Student: The target is an ABC transporter C-terminal domain-containing protein from Streptomyces, possibly just one domain of it: EYLERRQKLEEAATPSAAAPRSSSAPAAAPAVSAQASRAAKKELQKVERQLDKLSTRETTLHKQIADNATDFEKVAGLDAELRELVTERDELEMRWLELAEDA

The starting design is an 85-residue minibinder: SKERVLQRIDLLIALLSEMMRARRREERRGGKGSEEIIEQYATLIEIRRHVYLLKDRVRRSADDDELEEIDEWIDELEEAVEALR

Predicted complex (target, then binder):
């Protein structure tokens, strides 16, 4: 049940970027493939740097939530930031998987 | 207690994050076994998602019976993590 729901969310959250890939195939397919691999490796390094930055922020947010546990309004704001961070991290890690398979 | 369960969860999240960073580092080295590293990374993502869902349930829970059930779920998640170490 939840696996089927997750697949549905992935289809809705990823606009048909893969589907519009049906553009006419250029004649320079081998050169395009080599460029795509180098681009994937550069993007992979970028994603890894972003993940390290998010890990530092996540630790800071957890500490701030613990330090301000009795200030309910402040904790609610910090929790919203943490939820956004977790969402961004999950997206970056899915991107990491895609790029690592292509590299 | 709720505080004890949350500490358990936070330690597991930290361990998972370190294991994932190690997998990224090993994949960057390249060579044989890269596909296995990628598969393990995907499994770690899934486990961490479940751990965060449990954290949300703990923060909303006021029931000791539910906390005991969550403690048992954490045991199972820790076993899955140990299998990947």
């Amino acid at each position: 049940e939840y696996l089927e729901r997750r697949q549905k969310l992935e289809e809705a959250a990823t606009p048909s970027a893969a589907a519009p890939r049906s553009s006419s195939a250029p004649a320079a397919a081998p050169a395009v493939s080599a460029q795509a691999s180098r681009a994937a490796k550069k993007e992979l390094q970028k994603v890894e740097r972003q993940l390290d930055k998010l890990s530092t922020r996540e630790t800071t947010l957890h500490k701030q939530i613990a330090d301000n546990a009795t200030d309910f309004e402040k904790v609610a704001g910090l929790d919203a930031e943490l939820r956004e961070l977790v969402t961004e991290r999950d997206e970056l890690e899915m991107r990491w998987l895609e790029l690592a398979e292509d590299a | 207690s709720k505080e004890r369960v949350l500490q358990r969860i936070d330690l597991l999240i930290a361990l998972l994050s370190e294991m994932m960073r190690a997998r990224r580092r090993e994949e960057r080295r390249g060579g044989k076994g890269s596909e296995e590293i990628i598969e393990q990374y995907a499994t770690l993502i899934e486990i961490r998602r479940h751990v965060y869902l449990l954290k949300d349930r703990v923060r909303r829970s006021a029931d000791d019976d539910e906390l005991e059930e969550i403690d048992e779920w954490i045991d199972e998640l820790e076993e899955a993590v140990e299998a990947l170490r």

Where do they meet?

Tutor: The binder's first two helices lie against a helical target surface rich in charges, including E48, D52, D79, R83, R89 and E93, with a hydrophobic patch at W96, L97 and A100. Every structure and binding outcome here is computed, and none is measured.

Student: What does I45L do, in binder helix 2?

Tutor: The modelled interface improves, and this candidate becomes the parent sequence. Leucine stays against target E93 but trades L97 for M94. The binder repositions, and its Y52 hydrogen-bonds to target R89 instead of E58. Moving the side chain's branch away from the backbone may ease the fit.

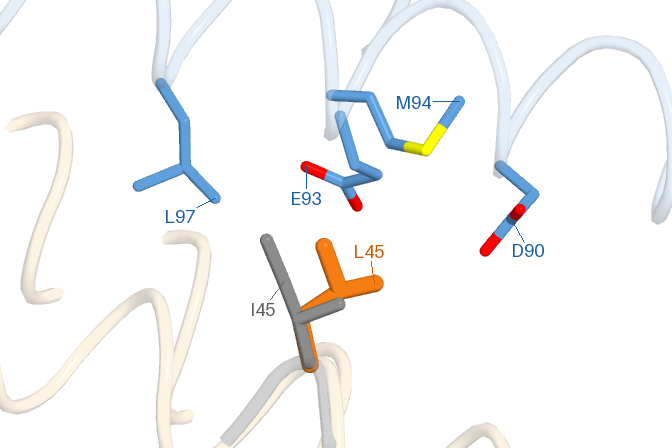
I45L near target D90, E93, M94 and L97, with the old side chain gray, the new one orange and target residues blue. In every panel, a dashed line is a polar contact in that particular model; the text goes by what most predictions agree on, which may be fewer bonds.

Student: How about M20K+R28S+I47L+R48H, across both helices?

Tutor: It is predicted to bind more weakly. Binder K20 gains a salt bridge to target E93 but sits near positive R89. S28 and H48 give up the arginines' bridges to target E48 and E93, while L47 stays out of contact. The blame cannot be divided from this candidate alone.

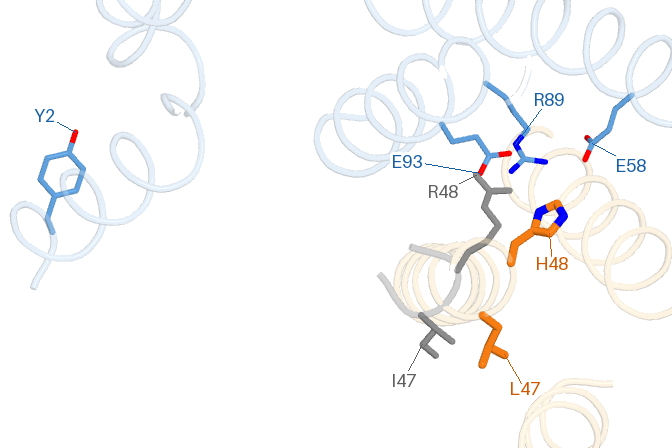
R48H and I47L with target Y2, E58, R89 and E93.

Student: And R48H by itself?

Tutor: The modelled interface deteriorates. In helix 2, arginine lies along target R89 and pairs with E93, whereas the shorter, mostly neutral histidine only grazes R89. The salt bridge seems worth the nearby like charge.

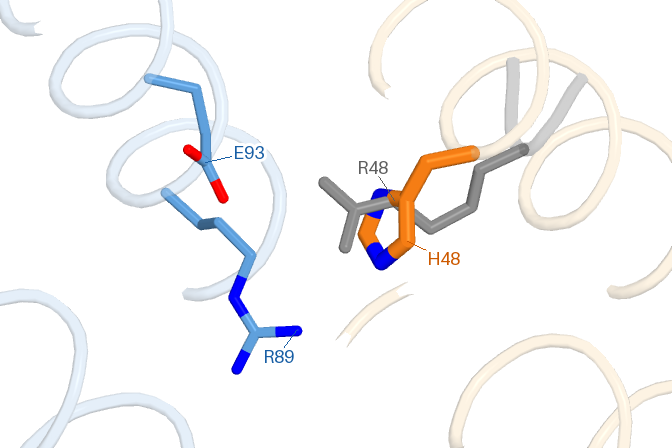
R48H beside target R89 and E93.

Student: What happens with L45F?

Tutor: Predicted binding is about the same, so leucine stays. The ring keeps target E93 and M94 and adds D90, whose salt bridge passes from binder R49 to R48. There seems to be room for bulk, but little reward.

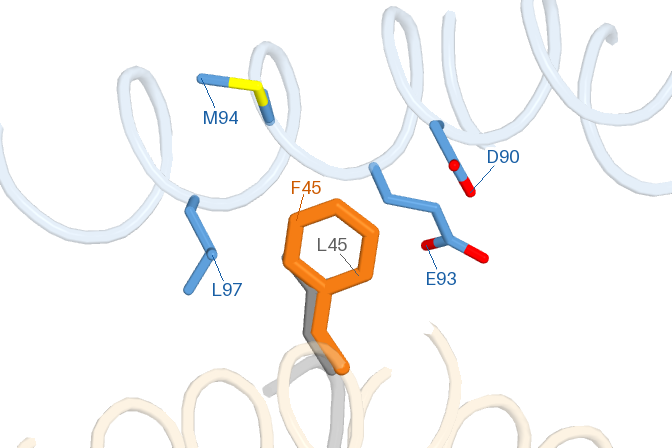
L45F among target D90, E93, M94 and L97.

Student: What about S17P, in helix 1?

Tutor: This candidate is predicted to bind more weakly. Both residues merely brush target R89, so their contacts explain little. Proline lacks the backbone NH that a helix needs, and may distort this one.

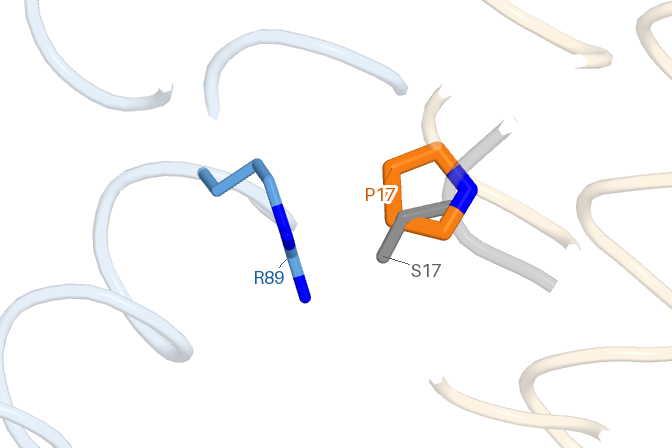
S17P near target R89.

Student: How does A42R fare, in helix 2?

Tutor: The modelled interface is essentially unchanged. Arginine keeps alanine's contact with target L97 and adds a salt bridge to E101. Water may compete for that pair, limiting its value.

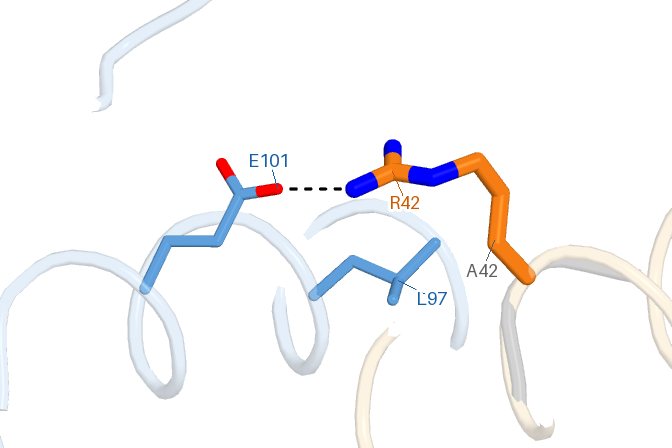
A42R with target L97 and E101.

Student: And its neighbour, T43S?

Tutor: Again, the prediction hardly moves. Threonine rests against target R6 and the smaller serine lets go, suggesting that this contact matters little.

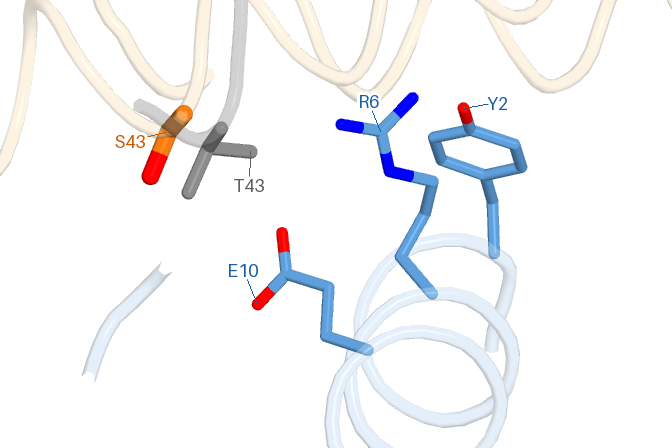
T43S with target Y2, R6 and E10.

Student: What comes of R28S+E46A+R48H+R59I?

Tutor: Weaker binding is predicted. Binder positions 28, 48 and 59 lose their salt bridges to target E48, E93 and D79, and position 46 loses a faint touch on target L9. R48H is unfavorable alone, so it probably contributes.

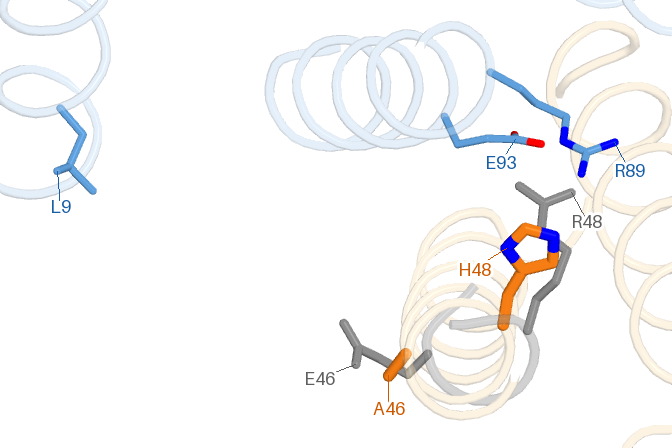
R48H and E46A with target L9, R89 and E93.

Student: What about D10F+A14D+R28S+A62R?

Tutor: The modelled interface improves, giving a new parent sequence. Two previously unengaged helix 1 positions reach the target: F10 settles against H62 and I65, and D14 hydrogen-bonds to H62. Binder I13 joins them as the helices resettle. S28 loses the bridge to target E48, and binder R62, in a loop, makes no lasting contact. The broader footprint is a plausible cause, though no single mutation can take the credit.

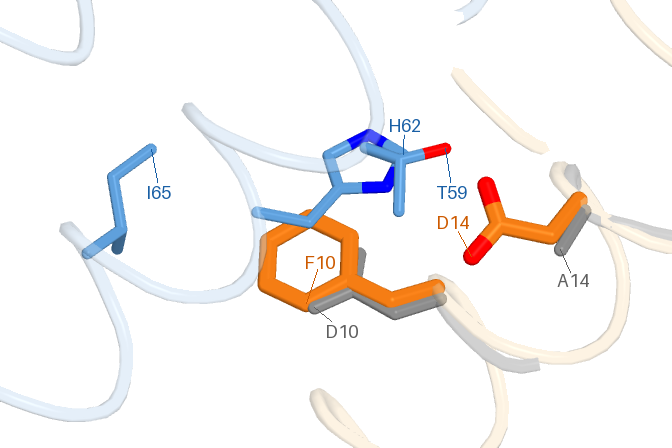
D10F and A14D with target T59, H62 and I65.

Student: How does S17I+R21A+R49K+K55L compare?

Tutor: It is predicted to bind about as well. In helix 1, I17 leans on target S55 and E58, while A21 loses the salt bridge to D52. In helix 2, K49 and L55 lose bridges to target D90 and D79, though L55 also removes a positive charge near R83. Gains may offset losses, or these bridges may be individually cheap.

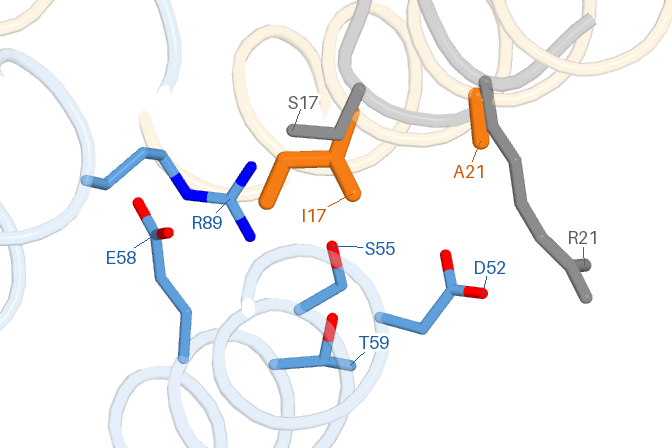
S17I and R21A with target D52, S55, E58, T59 and R89.

Student: And E27F, in helix 1?

Tutor: Tighter binding is predicted, and the parent sequence takes up F27. Glutamate touches only target W96, whereas phenylalanine spans L44, W96 and A100. A nonpolar ring probably covers this hydrophobic patch better than a charged group can.

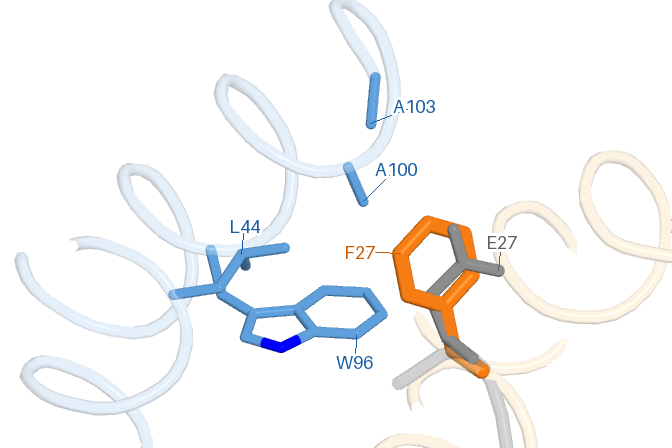
E27F with target L44, W96, A100 and A103.

Student: What does E3Y do, near the start of helix 1?

Tutor: The modelled interface deteriorates. Glutamate skims target A69, while tyrosine rests on A66. The contacts offer no clear reason for the decline.

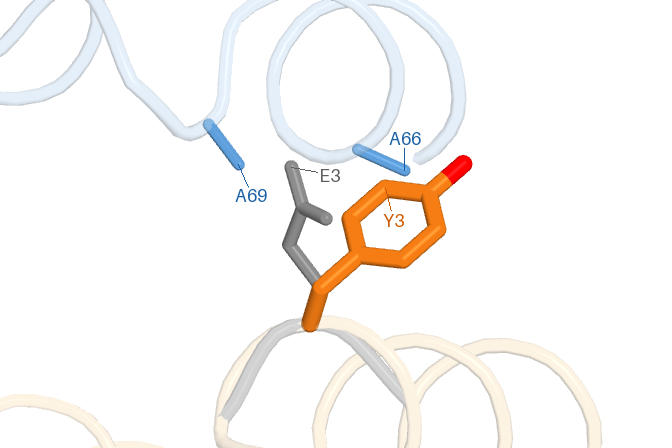
E3Y near target A66 and A69.

Student: What about D14Q+R24H+F27Y+A42Y?

Tutor: It is predicted to bind far more weakly, with no reliable placement on the target, so its contacts are unknown. In the parent sequence, R24 lies across target E48, L51 and W96 and forms salt bridges with D52 and E93. Histidine is unlikely to do all that, making R24H a suspect. But the other mutations also alter residues touching target H62, W96 and L97, and none is isolated.

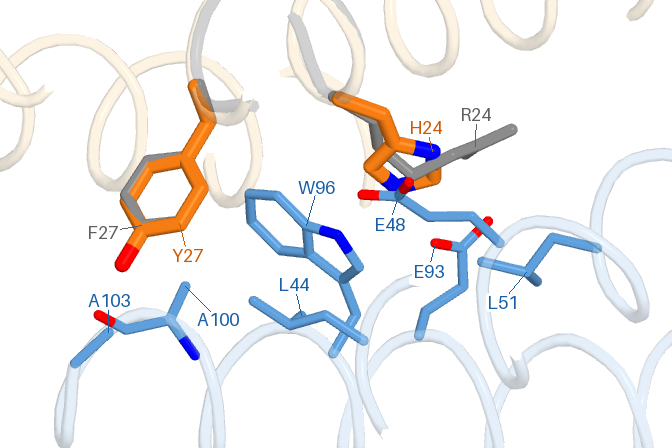
R24H and F27Y, laid onto the parent's pose, with target L44, E48, L51, E93, W96, A100 and A103.

Student: How does I13S fare, in helix 1?

Tutor: Predicted binding holds steady. Isoleucine's contact with target H62 gives way to a serine hydrogen bond with E58, perhaps an even trade.

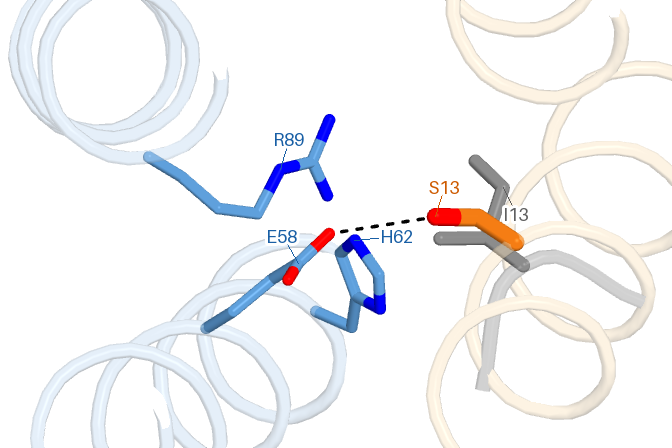
I13S with target E58, H62 and R89.

Student: And D14H+M20N+S28Y+Y52K?

Tutor: Here the modelled interface deteriorates. In helix 2, Y52 hydrogen-bonds to target E58 and H62 and lies against L82 and V86; lysine exchanges all that for a bridge to D90. Binder H14 loses the bond to target H62, N20 remains marginal, and Y28 adds a bond to target W96. The binder also moves, taking F10 off target I65. Loosening around H62 and I65 may outweigh the gains.

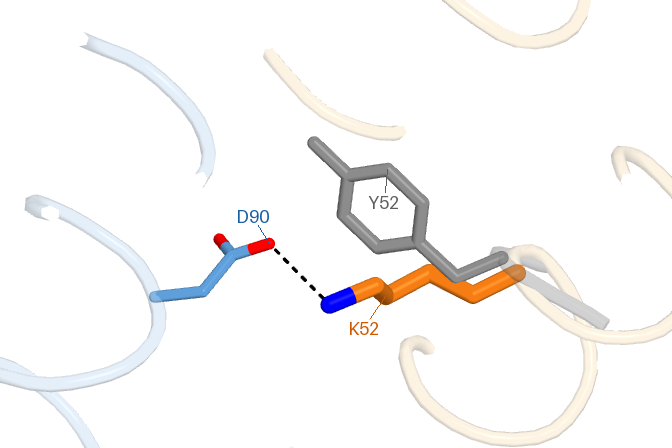
Y52K with target D90.

Student: What does M20K do alone?

Tutor: It is predicted to bind more weakly. Methionine in helix 1 only brushes target E93. Lysine forms a salt bridge there but approaches target R89, and binder R49 loses its bridge to D90. With binder R24 and R48 already pairing with E93, another positive charge may crowd the area.

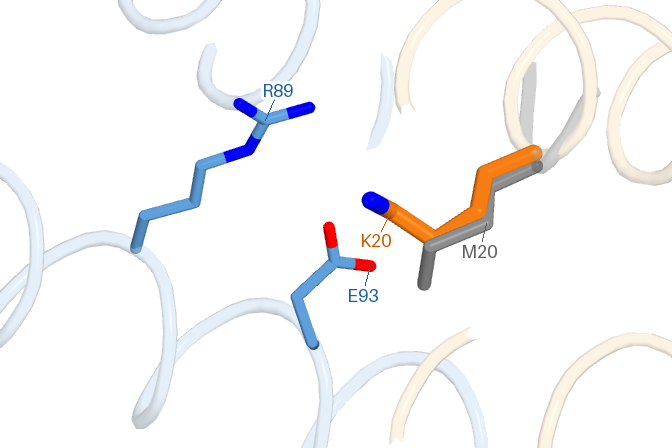
M20K beside target R89 and E93.

Student: What about S17A+F27V+L45M+R59M?

Tutor: The modelled interface is much the same. V27 keeps target W96 and A100 but loses L44, and M45 moves from target E93 to L97. M59 still touches target D79, and A17 only grazes S55. In this combination, at least, other nonpolar residues seem to serve at 27 and 45.

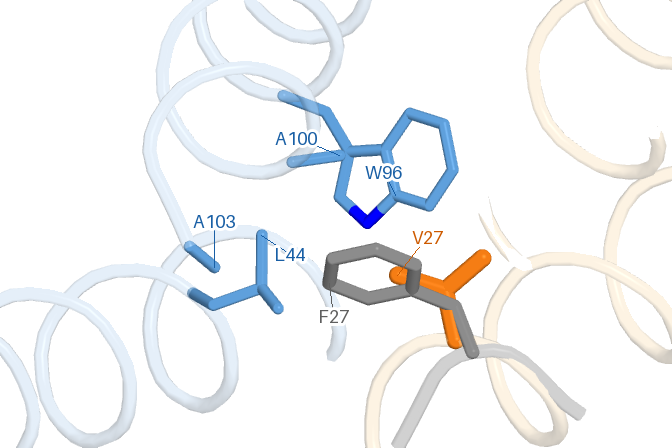
F27V with target L44, W96, A100 and A103.

Student: And D65G, in helix 3?

Tutor: Predicted binding barely changes, which fits a position where neither residue engages the target.

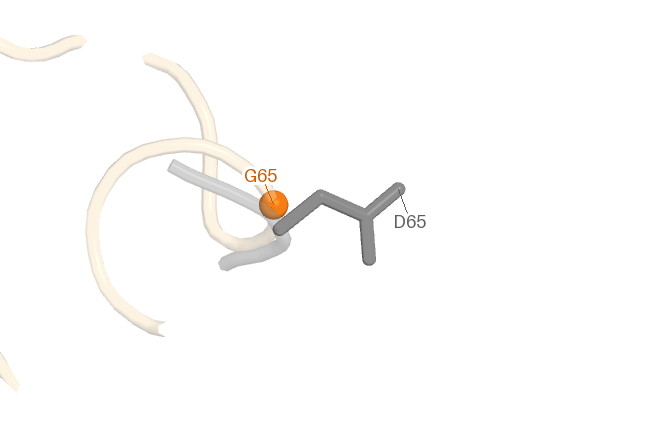
D65G, with no target residue close enough to draw.

Student: Which design comes out best overall?

Tutor: The parent sequence carrying D10F+A14D+E27F+R28S+I45L+A62R. It is predicted to bind far more tightly than the start, with a confidently modelled interface: SKERVLQRIFLLIDLLSEMMRARRREFSRGGKGSEEIIEQYATLLEIRRHVYLLKDRVRRSRDDDELEEIDEWIDELEEAVEALR

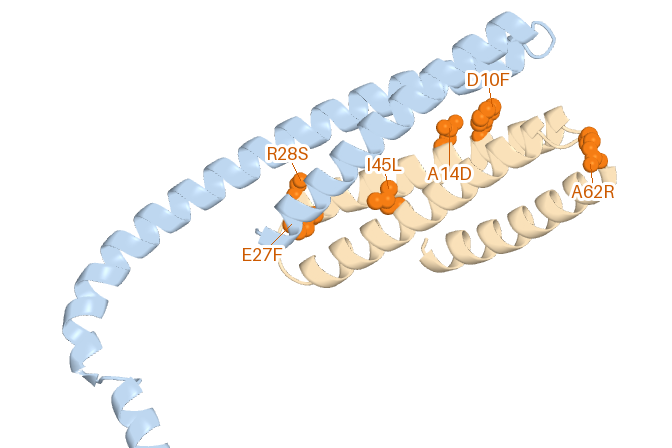
The final complex, with the target pale blue, the binder pale orange and side chains that differ from the start as orange spheres.

Student: So what does this target want from a binder?

Tutor: The predictions favor nonpolar cover at both ends of the site. At one end, binder F27 lies over target L44, W96 and A100, with Y41 against W96 and L97. At the other, binder F10 covers target H62 and I65 while D14 hydrogen-bonds to H62, although those two are only seen arriving together.

In between, they favor leucine over isoleucine at binder position 45, with phenylalanine tolerated, and arginine at 48 to reach target E93. Binder R24 and Y52 also look worth keeping, since each combines nonpolar contact with polar bonds, but that evidence comes from combined mutations. Binder positions 13, 42, 43 and 65 accept the single replacements tried.

They disfavor proline at 17, lysine at 20, histidine at 48 and tyrosine at 3. An added salt bridge alone is no promise of tighter predicted binding, especially beside target R89.